# Side-chain replacements in a nanobody against a DUF4440 protein

This site on a DUF4440 domain-containing protein from Streptosporangiaceae mixes nonpolar side chains with glutamates, glutamines and histidines across helices, strands and loops. A binder has to cover the greasy patches while compensating polar groups for the water they lose.

Target sequence: MSLAPVETAQHVAVALQEAHAREDVDRYVELFDPAATWITSRGTLIVGRKELAEYLARVMPGGLAGGSVAYRVAHARPAGDGAAVVVIEQEYRRADGTLKEVGGRHRHTYVVTTESAGEWSIVAGQNTTVAADA

Starting nanobody: QVQLQESGGGLVQPGGSLRLSCAASGRTLSNAAASWFRQAPGKEREFVAVARWGGDITFYADSVQGRFTVSRDDAKNTVYLQMNSLKPEDTAVYYCAISYLKGKRTIQAYWGQGTQVTVSA

Predicted starting complex, target first:
């Protein structure tokens, strides 16, 4: 019995959140396929785990500044056999628990594959910064 | 070995309510996502709701949003589905599932045997 795409998405979100909360670059990049692509919030294309690790090593350590990050599934659906499109809302909060108003909310679209025996991998991801209400 | 047993199904009139329970044994619910699925006759099994481990974060299928509430009591090793404002379209066998990460990226899941919910006048 296979789970629905949303179940896979919940586990993906938890794994990403745990790695990000630890500011653990290696743990984070291991969730991605070796050839995965990432597009940053500024539109930079990153190809492969090695480039992703180099990028995250520059931005992830210390980036939370004592605050926190949450990943929440907003949507998940199949994209053919063994693949799903997953949308995750990412939210940053300051150490005092308040939302970071500028740059604190993002939406990520991921493509996730699942192998037999339940192993998943992120093969593509993209980050869009959610603008603050004006 | 993990076993899940659903209960609380039955016959109910449209607009009525039911509360399903799912008792887990063989493993605690800690670090597990707990979810409900349903399968109507002649249809594919579909996702209903999930409660994520480590918190109160939940997600619902659009067809049940606002009417159903998933919850969990980890001390009792039990998952619940409160179903309000029931419609004939909710008629199905309801299955409980738990799932967890084994290692870094492998999901292992366990399923219950199902409980029938029938909504008819």
């Amino acid at each position: 019995m296979s789970l629905a795409p949303v179940e896979t998405a919940q586990h993906v979100a938890v794994a990403l959140q745990e790695a990000h909360a630890r500011e653990d670059v290696d743990r984070y990049v291991e969730l991605f396929d070796p050839a995965a692509t990432w597009i940053t919030s500024r539109g930079t294309l990153i190809v492969g785990r090695k480039e992703l690790a180099e990028y995250l090593a520059r931005v992830m350590p210390g980036g939370l500044a004592g605050g926190s990050v949450a990943y929440r599934v907003a949507h998940a659906r199949p994209a053919g056999d063994g693949a799903a499109v997953v949308v995750i809302e990412q939210e940053y909060r300051r150490a005092d628990g308040t939302l970071k108003e500028v740059g604190g909310r993002h939406r990520h679209t991921y493509v996730v594959t699942t192998e037999s025996a339940g192993e998943w991998s992120i093969v593509a991801g993209q980050n869009t910064t959610v603008a603050a209400d004006a | 070995q993990v076993q899940l047993q659903e209960s609380g199904g039955g016959l109910v009139q449209p607009g009525g309510s039911l509360r399903l329970s799912c008792a887990a044994s063989g493993r605690t619910l800690s670090n597990a996502a707990a979810s409900w699925f349903r399968q109507a006759p002649g249809k594919e099994r579909e996702f209903v709701a999930v409660a994520r481990w480590g918190g109160d974060i939940t997600f619902y299928a659009d067809s049940v949003q606002g009417r159903f509430t998933v919850s969990r009591d980890d001390a009792k090793n039990t998952v619940y589905l409160q179903m309000n404002s029931l419609k004939p379209e909710d008629t199905a066998v309801y299955y409980c599932a738990i799932s967890y990460l084994k290692g870094k990226r492998t999901i292992q899941a366990y399923w219950g045997q199902g409980t029938q919910v029938t909504v008819s006048a």

All structures and outcomes here come from computation, not measurement. Numbering runs sequentially along each chain rather than following an antibody scheme. Every replacement is in the nanobody, and each variant is built on and compared with the baseline, the best design so far.

## Variant 1: S35→P, S99→N, R105→F

S35→P in CDR1, with S99→N and R105→F in CDR3, is predicted to be strongly deleterious. In the baseline, S35 and S99 hydrogen-bond to target E7 and H11, respectively. R105 forms a salt bridge with target E119, lies against L31 and W120, and bonds to the backbones of E30 and W120. The variant cannot be placed reliably, so the loss of these polar links is only a plausible cause.

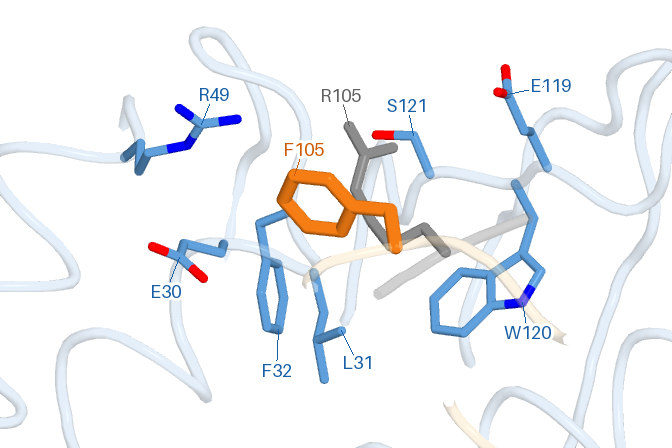
R105→F near target E30, E119 and W120, with the old side chain gray, the new one orange and target residues blue. In every panel, a dashed line is a polar contact in that particular model; the text follows the consensus of the predictions, so the two can differ.

## Variant 2: R52→I, W53→F

With R52→I and W53→F in CDR2, predicted binding is essentially unchanged, and the baseline stays. R52 gives up hydrogen bonds to target Q17 and the Y71 backbone, and W53 its contact with target H11 and V14. Both new residues settle against target Q10, while binder L101 reaches target A15. The new packing may offset the losses.

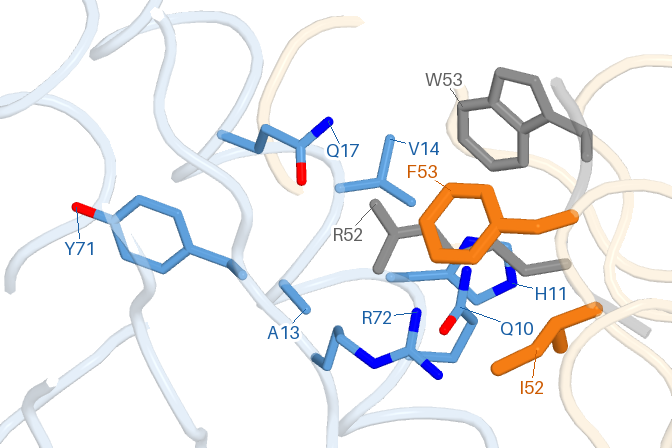
R52→I and W53→F with target Q10, H11, V14, Q17 and Y71.

## Variant 3: W53→N, A109→W

Pairing W53→N in CDR2 with A109→W in CDR3 gives a large predicted gain and a new baseline. Where A109 touched target L3, the indole covers A4 and E7. N53 has no lasting contact, but neighboring R52 gains a hydrogen bond to target Q10. Either change could account for the gain, which comes despite lost framework contacts with target S2 and A4.

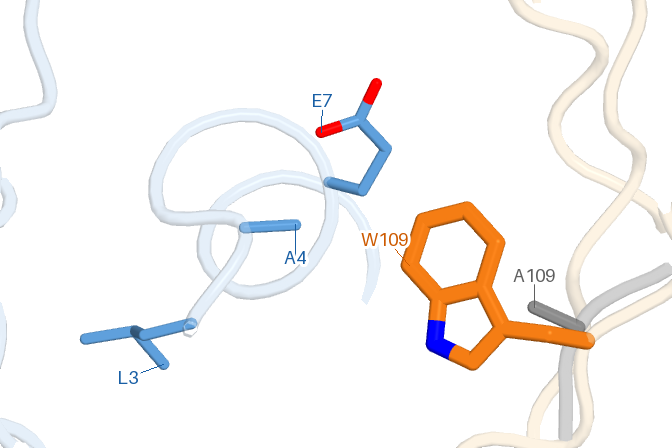
A109→W beside target L3, A4 and E7.

## Variant 4: Y100→T, K104→Y

The CDR3 replacements Y100→T and K104→Y are expected to hurt badly. Y100 only grazes target H11, whereas K104 makes a salt bridge with target E30 that tyrosine cannot form. No dependable model of the complex emerges, so lost charge, added bulk and altered loop shape cannot be told apart.

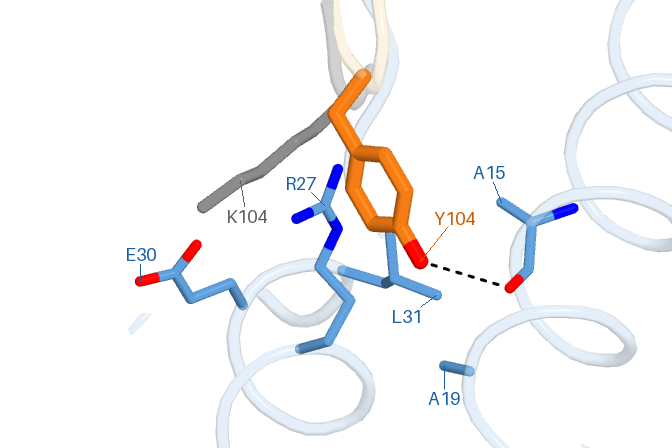
K104→Y near target R27, E30 and L31.

## Variant 5: F59→M, R105→I, I107→V

Predicted binding is sharply reduced by F59→M in CDR2 with R105→I and I107→V in CDR3. In the baseline, F59 covers target V6, V73 and A74, and I107 sits among target T8, H11 and W120. The variant's placement is uncertain, but it may loosen both patches while losing the arginine's polar bonds.

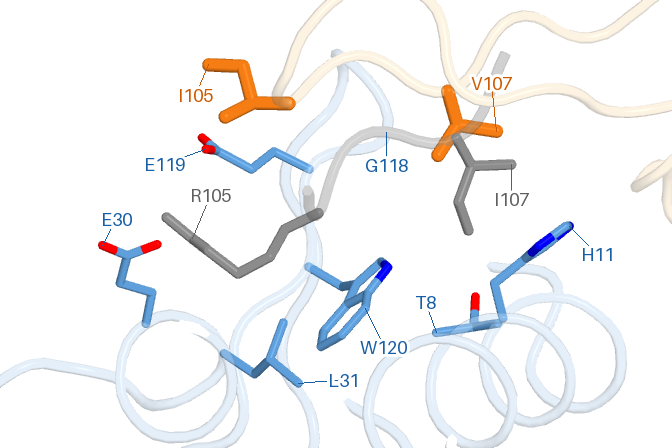
R105→I and I107→V laid onto the earlier design's pose, near target T8, H11, E119 and W120.

## Variant 6: Y100→N, R105→Y

Y100→N and R105→Y, both in CDR3, bring a large predicted loss. Position 100 has little direct contact to lose, while tyrosine at 105 cannot reproduce the salt bridge to target E119. This points tentatively to the arginine, though the modelled complex is too uncertain to show new contacts.

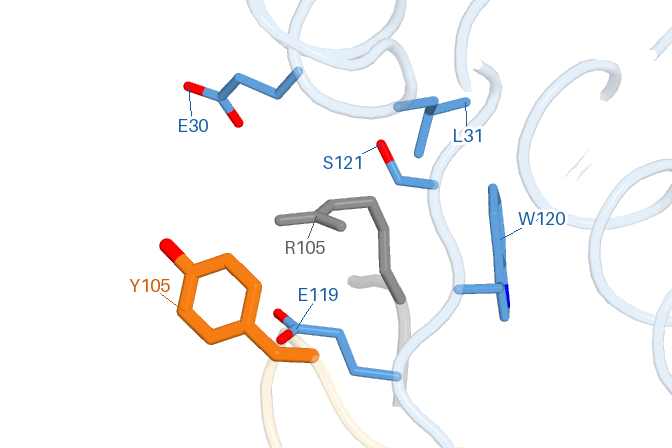
R105→Y superimposed on the earlier design's pose, with target E30, E119 and W120.

## Variant 7: A33→I, K104→P

A33→I in CDR1 and K104→P in CDR3 are together predicted to be beneficial, and both carry forward. Alanine scarcely reaches target H11, whereas isoleucine rests against both Q10 and H11, probably filling spare room. Proline still touches target E30 and may stiffen the loop. The lysine's salt bridge disappears, so it seems dispensable in this combination.

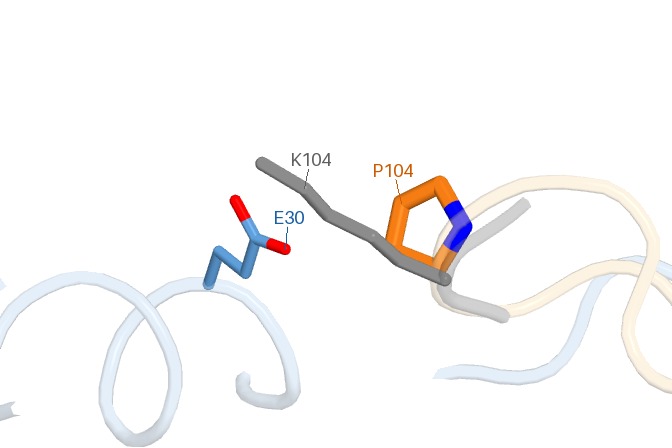
K104→P next to target E30.

## Variant 8: G55→V, R105→L

G55→V in CDR2 with R105→L in CDR3 is expected to reduce affinity. Leucine keeps the packing against target L31 and W120 and the bond between backbones, but loses the links to target E30 and E119. Binder L101 also leaves target W120. Position 55 makes no steady contact in either form, so the lost polar bonds are the more visible explanation.

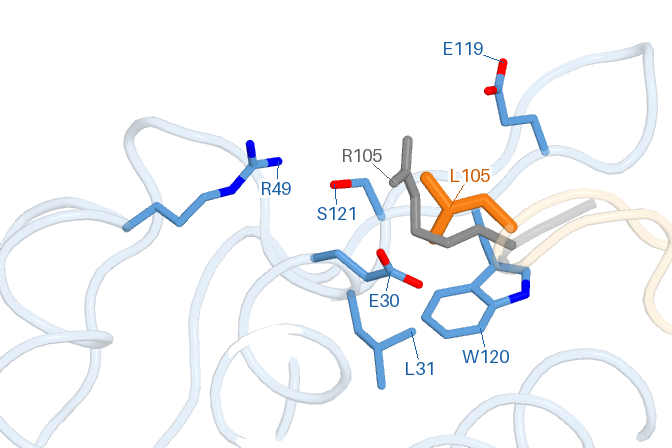
R105→L among target E30, L31, E119 and W120.

## Variant 9: I57→V, Y100→H, W109→R

With I57→V in CDR2 and Y100→H and W109→R in CDR3, predicted binding is improved, and all three enter the baseline. Tryptophan offered only packing. Arginine lies along target L3, forms a salt bridge with E7 and bonds to the backbones of M1 and S2, which seems to suit this acceptor-rich corner. The V57 backbone gains a hydrogen bond to target Q10, while H100 remains at the fringe of target H11. The individual contributions are unresolved.

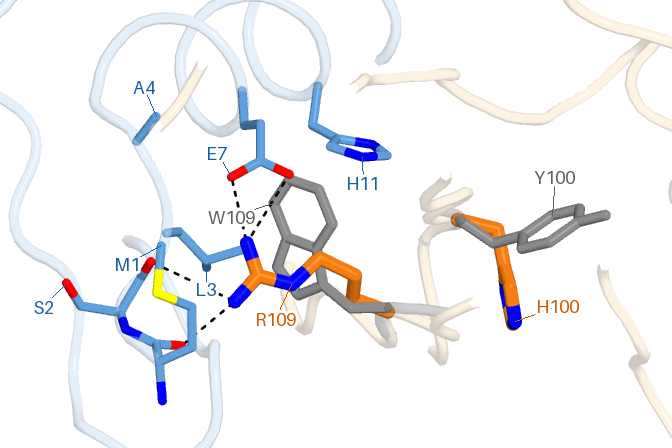
W109→R and Y100→H with target M1, S2, L3, E7 and H11.

## Variant 10: F59→T, L101→D

A predicted loss follows F59→T in CDR2 and L101→D in CDR3. The phenyl ring spans target V6, Q10, V73 and A74, of which threonine retains only V6. Aspartate trades leucine's packing against target H11 and W120 for a hydrogen bond to H11. That bond apparently fails to repay the lost nonpolar coverage.

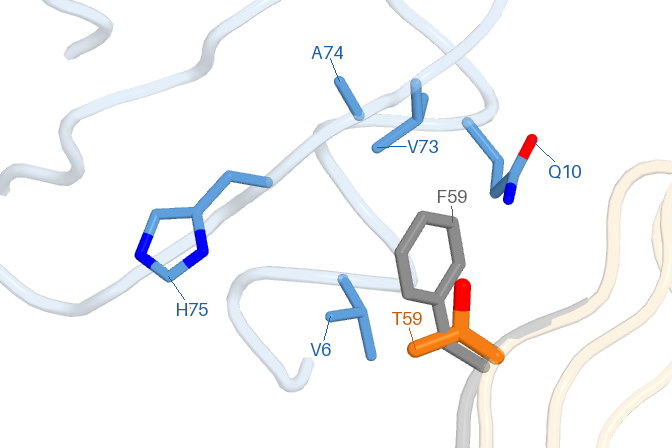
F59→T facing target V6, Q10, V73 and A74.

## Variant 11: R105→K, T106→I

The adjacent CDR3 replacements R105→K and T106→I are predicted to be deleterious. Lysine preserves the charge and the bond to the target E30 backbone, and adds one to target S121, but makes no salt bridge with E119. I106 now leans on that glutamate. Arginine's longer, forked side chain may be what lets it engage target E30 and E119 together.

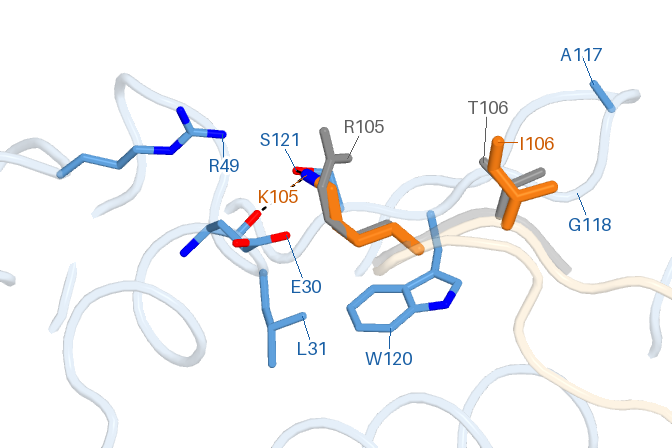
R105→K and T106→I near target E30, L31, W120 and S121.

## Variant 12: H100→Y, R109→A

Restoring two starting CDR3 residues, through H100→Y and R109→A, is expected to hurt. Alanine touches target L3 but loses the salt bridge to E7 and the bonds to M1 and S2. Binder V57 also disengages from target Q10 and R72. Since either residue at 100 merely brushes target H11, the missing arginine is the likelier cause.

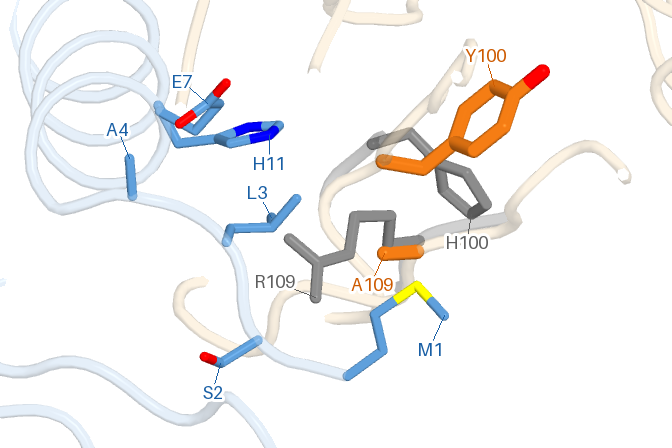
R109→A and H100→Y with target M1, S2, L3, E7 and H11.

## Variant 13: S99→A, R109→K

S99→A and R109→K in CDR3 are expected to reduce affinity substantially. Alanine removes the serine's hydrogen bond to target H11, and binder L101 loses contact with that histidine too. Lysine retains the salt bridge to target E7 but not the bonds to M1 and S2. Keeping the charge appears insufficient when hydrogen bonds go at both positions.

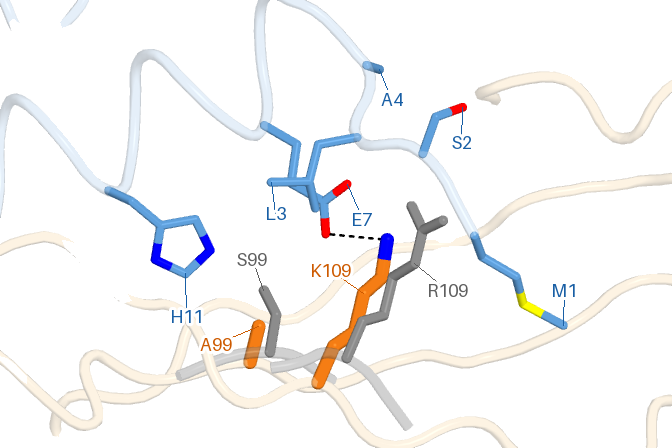
R109→K and S99→A beside target M1, S2, E7 and H11.

## Variant 14: I33→A, H100→Y

The reversions I33→A in CDR1 and H100→Y in CDR3 produce a large predicted loss. Shortening residue 33 removes its packing against target Q10 and H11, and binder V57 loses its bond to Q10. This fits a space-filling role for isoleucine, although H100→Y, shared with variant 12, could contribute indirectly.

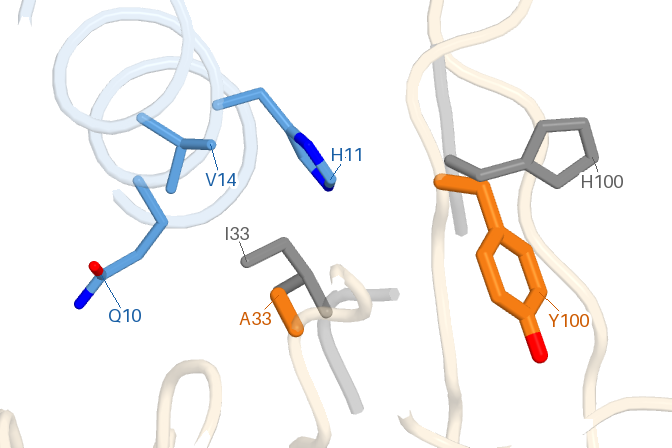
I33→A and H100→Y near target Q10, H11 and V14.

## Variant 15: A51→W, D56→S, F59→Y

Together, A51→W, D56→S and F59→Y in CDR2 are predicted to be highly deleterious. Positions 51 and 56 go from marginal contact to none that persists. Tyrosine keeps target V6 but loses Q10, V73 and A74. Its hydroxyl may fit this largely nonpolar patch poorly, or the bulky W51 may displace the loop.

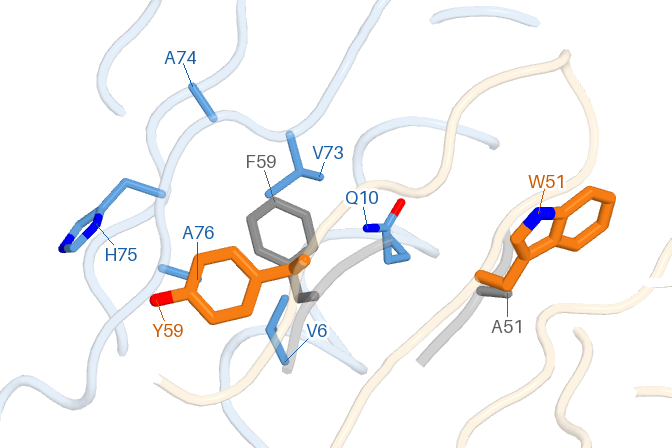
F59→Y and A51→W with target V6, Q10, V73 and A74.

## Variant 16: I33→N, I107→T

Predicted binding falls steeply with I33→N in CDR1 and I107→T in CDR3. Asparagine gains a hydrogen bond to target H11 but leaves Q10. Threonine bonds to target W120 but no longer nestles against it or T8. As in variant 10, new hydrogen bonds seem a poor exchange for close hydrocarbon packing.

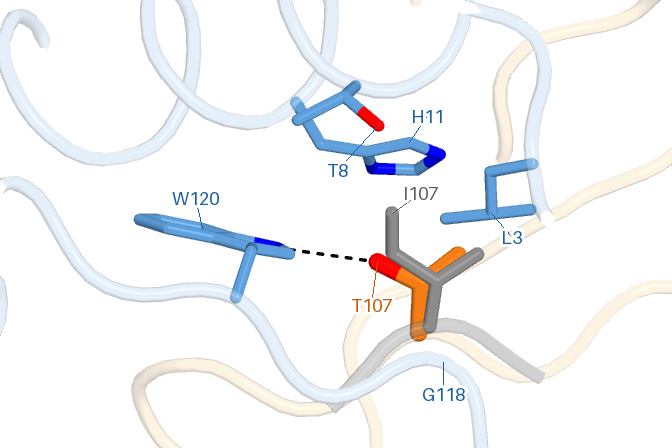
I107→T among target L3, T8, H11, G118 and W120.

## Variant 17: P104→R, R105→L

P104→R with R105→L, which shifts an arginine along CDR3, is expected to hurt considerably. R104 touches target E30, as proline did, without forming a salt bridge. L105 again retains target L31 and W120 while losing the polar links to E30 and E119. A neighboring arginine does not appear to compensate, and removing proline may also loosen the loop.

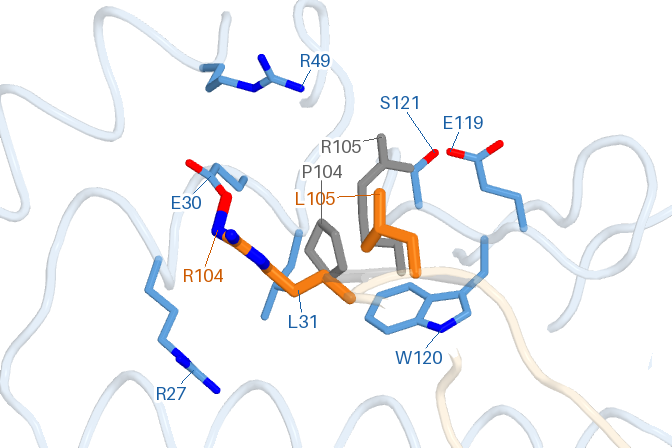
R105→L and P104→R near target E30, L31, E119 and W120.

## The resulting design

Variant 9 is the best design overall, with a large predicted gain over the start. Its net replacements are A33→I, W53→N, I57→V, Y100→H, K104→P and A109→R, and its interface is modelled with confidence.

Final sequence: QVQLQESGGGLVQPGGSLRLSCAASGRTLSNAIASWFRQAPGKEREFVAVARNGGDVTFYADSVQGRFTVSRDDAKNTVYLQMNSLKPEDTAVYYCAISHLKGPRTIQRYWGQGTQVTVSA

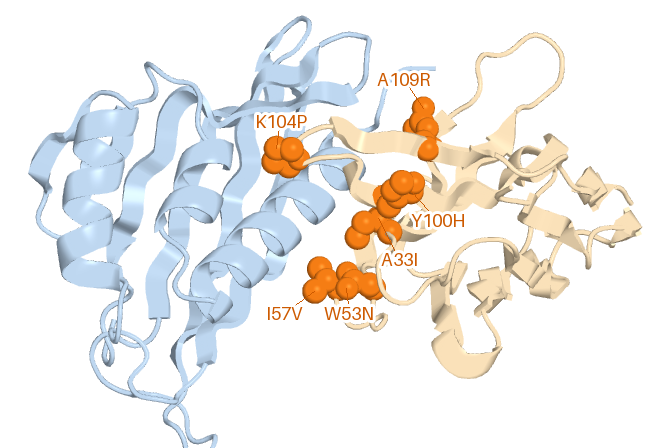
The whole final complex, with the target pale blue, the binder pale orange and side chains that differ from the start as orange spheres.

## What this target wants from a binder

The predictions favor arginine at binder positions 105 and 109. Each combines packing, hydrogen bonds to the target backbone and a salt bridge, with target E119 and E7 respectively. They also favor retaining the serines at binder 35 and 99, which bond to target E7 and H11.

Around the target helix bearing V6, Q10 and H11, nonpolar side chains are preferred: isoleucine at binder 33 and 107, leucine at 101 and phenylalanine at 59. Binder position 53 need not be aromatic, and 104 accepts proline in place of a charge.

The changes to avoid, by these predictions, are shrinking those nonpolar residues, making them polar, or exchanging either arginine, even for lysine. Because every variant combines replacements, each preference for a single position remains an inference.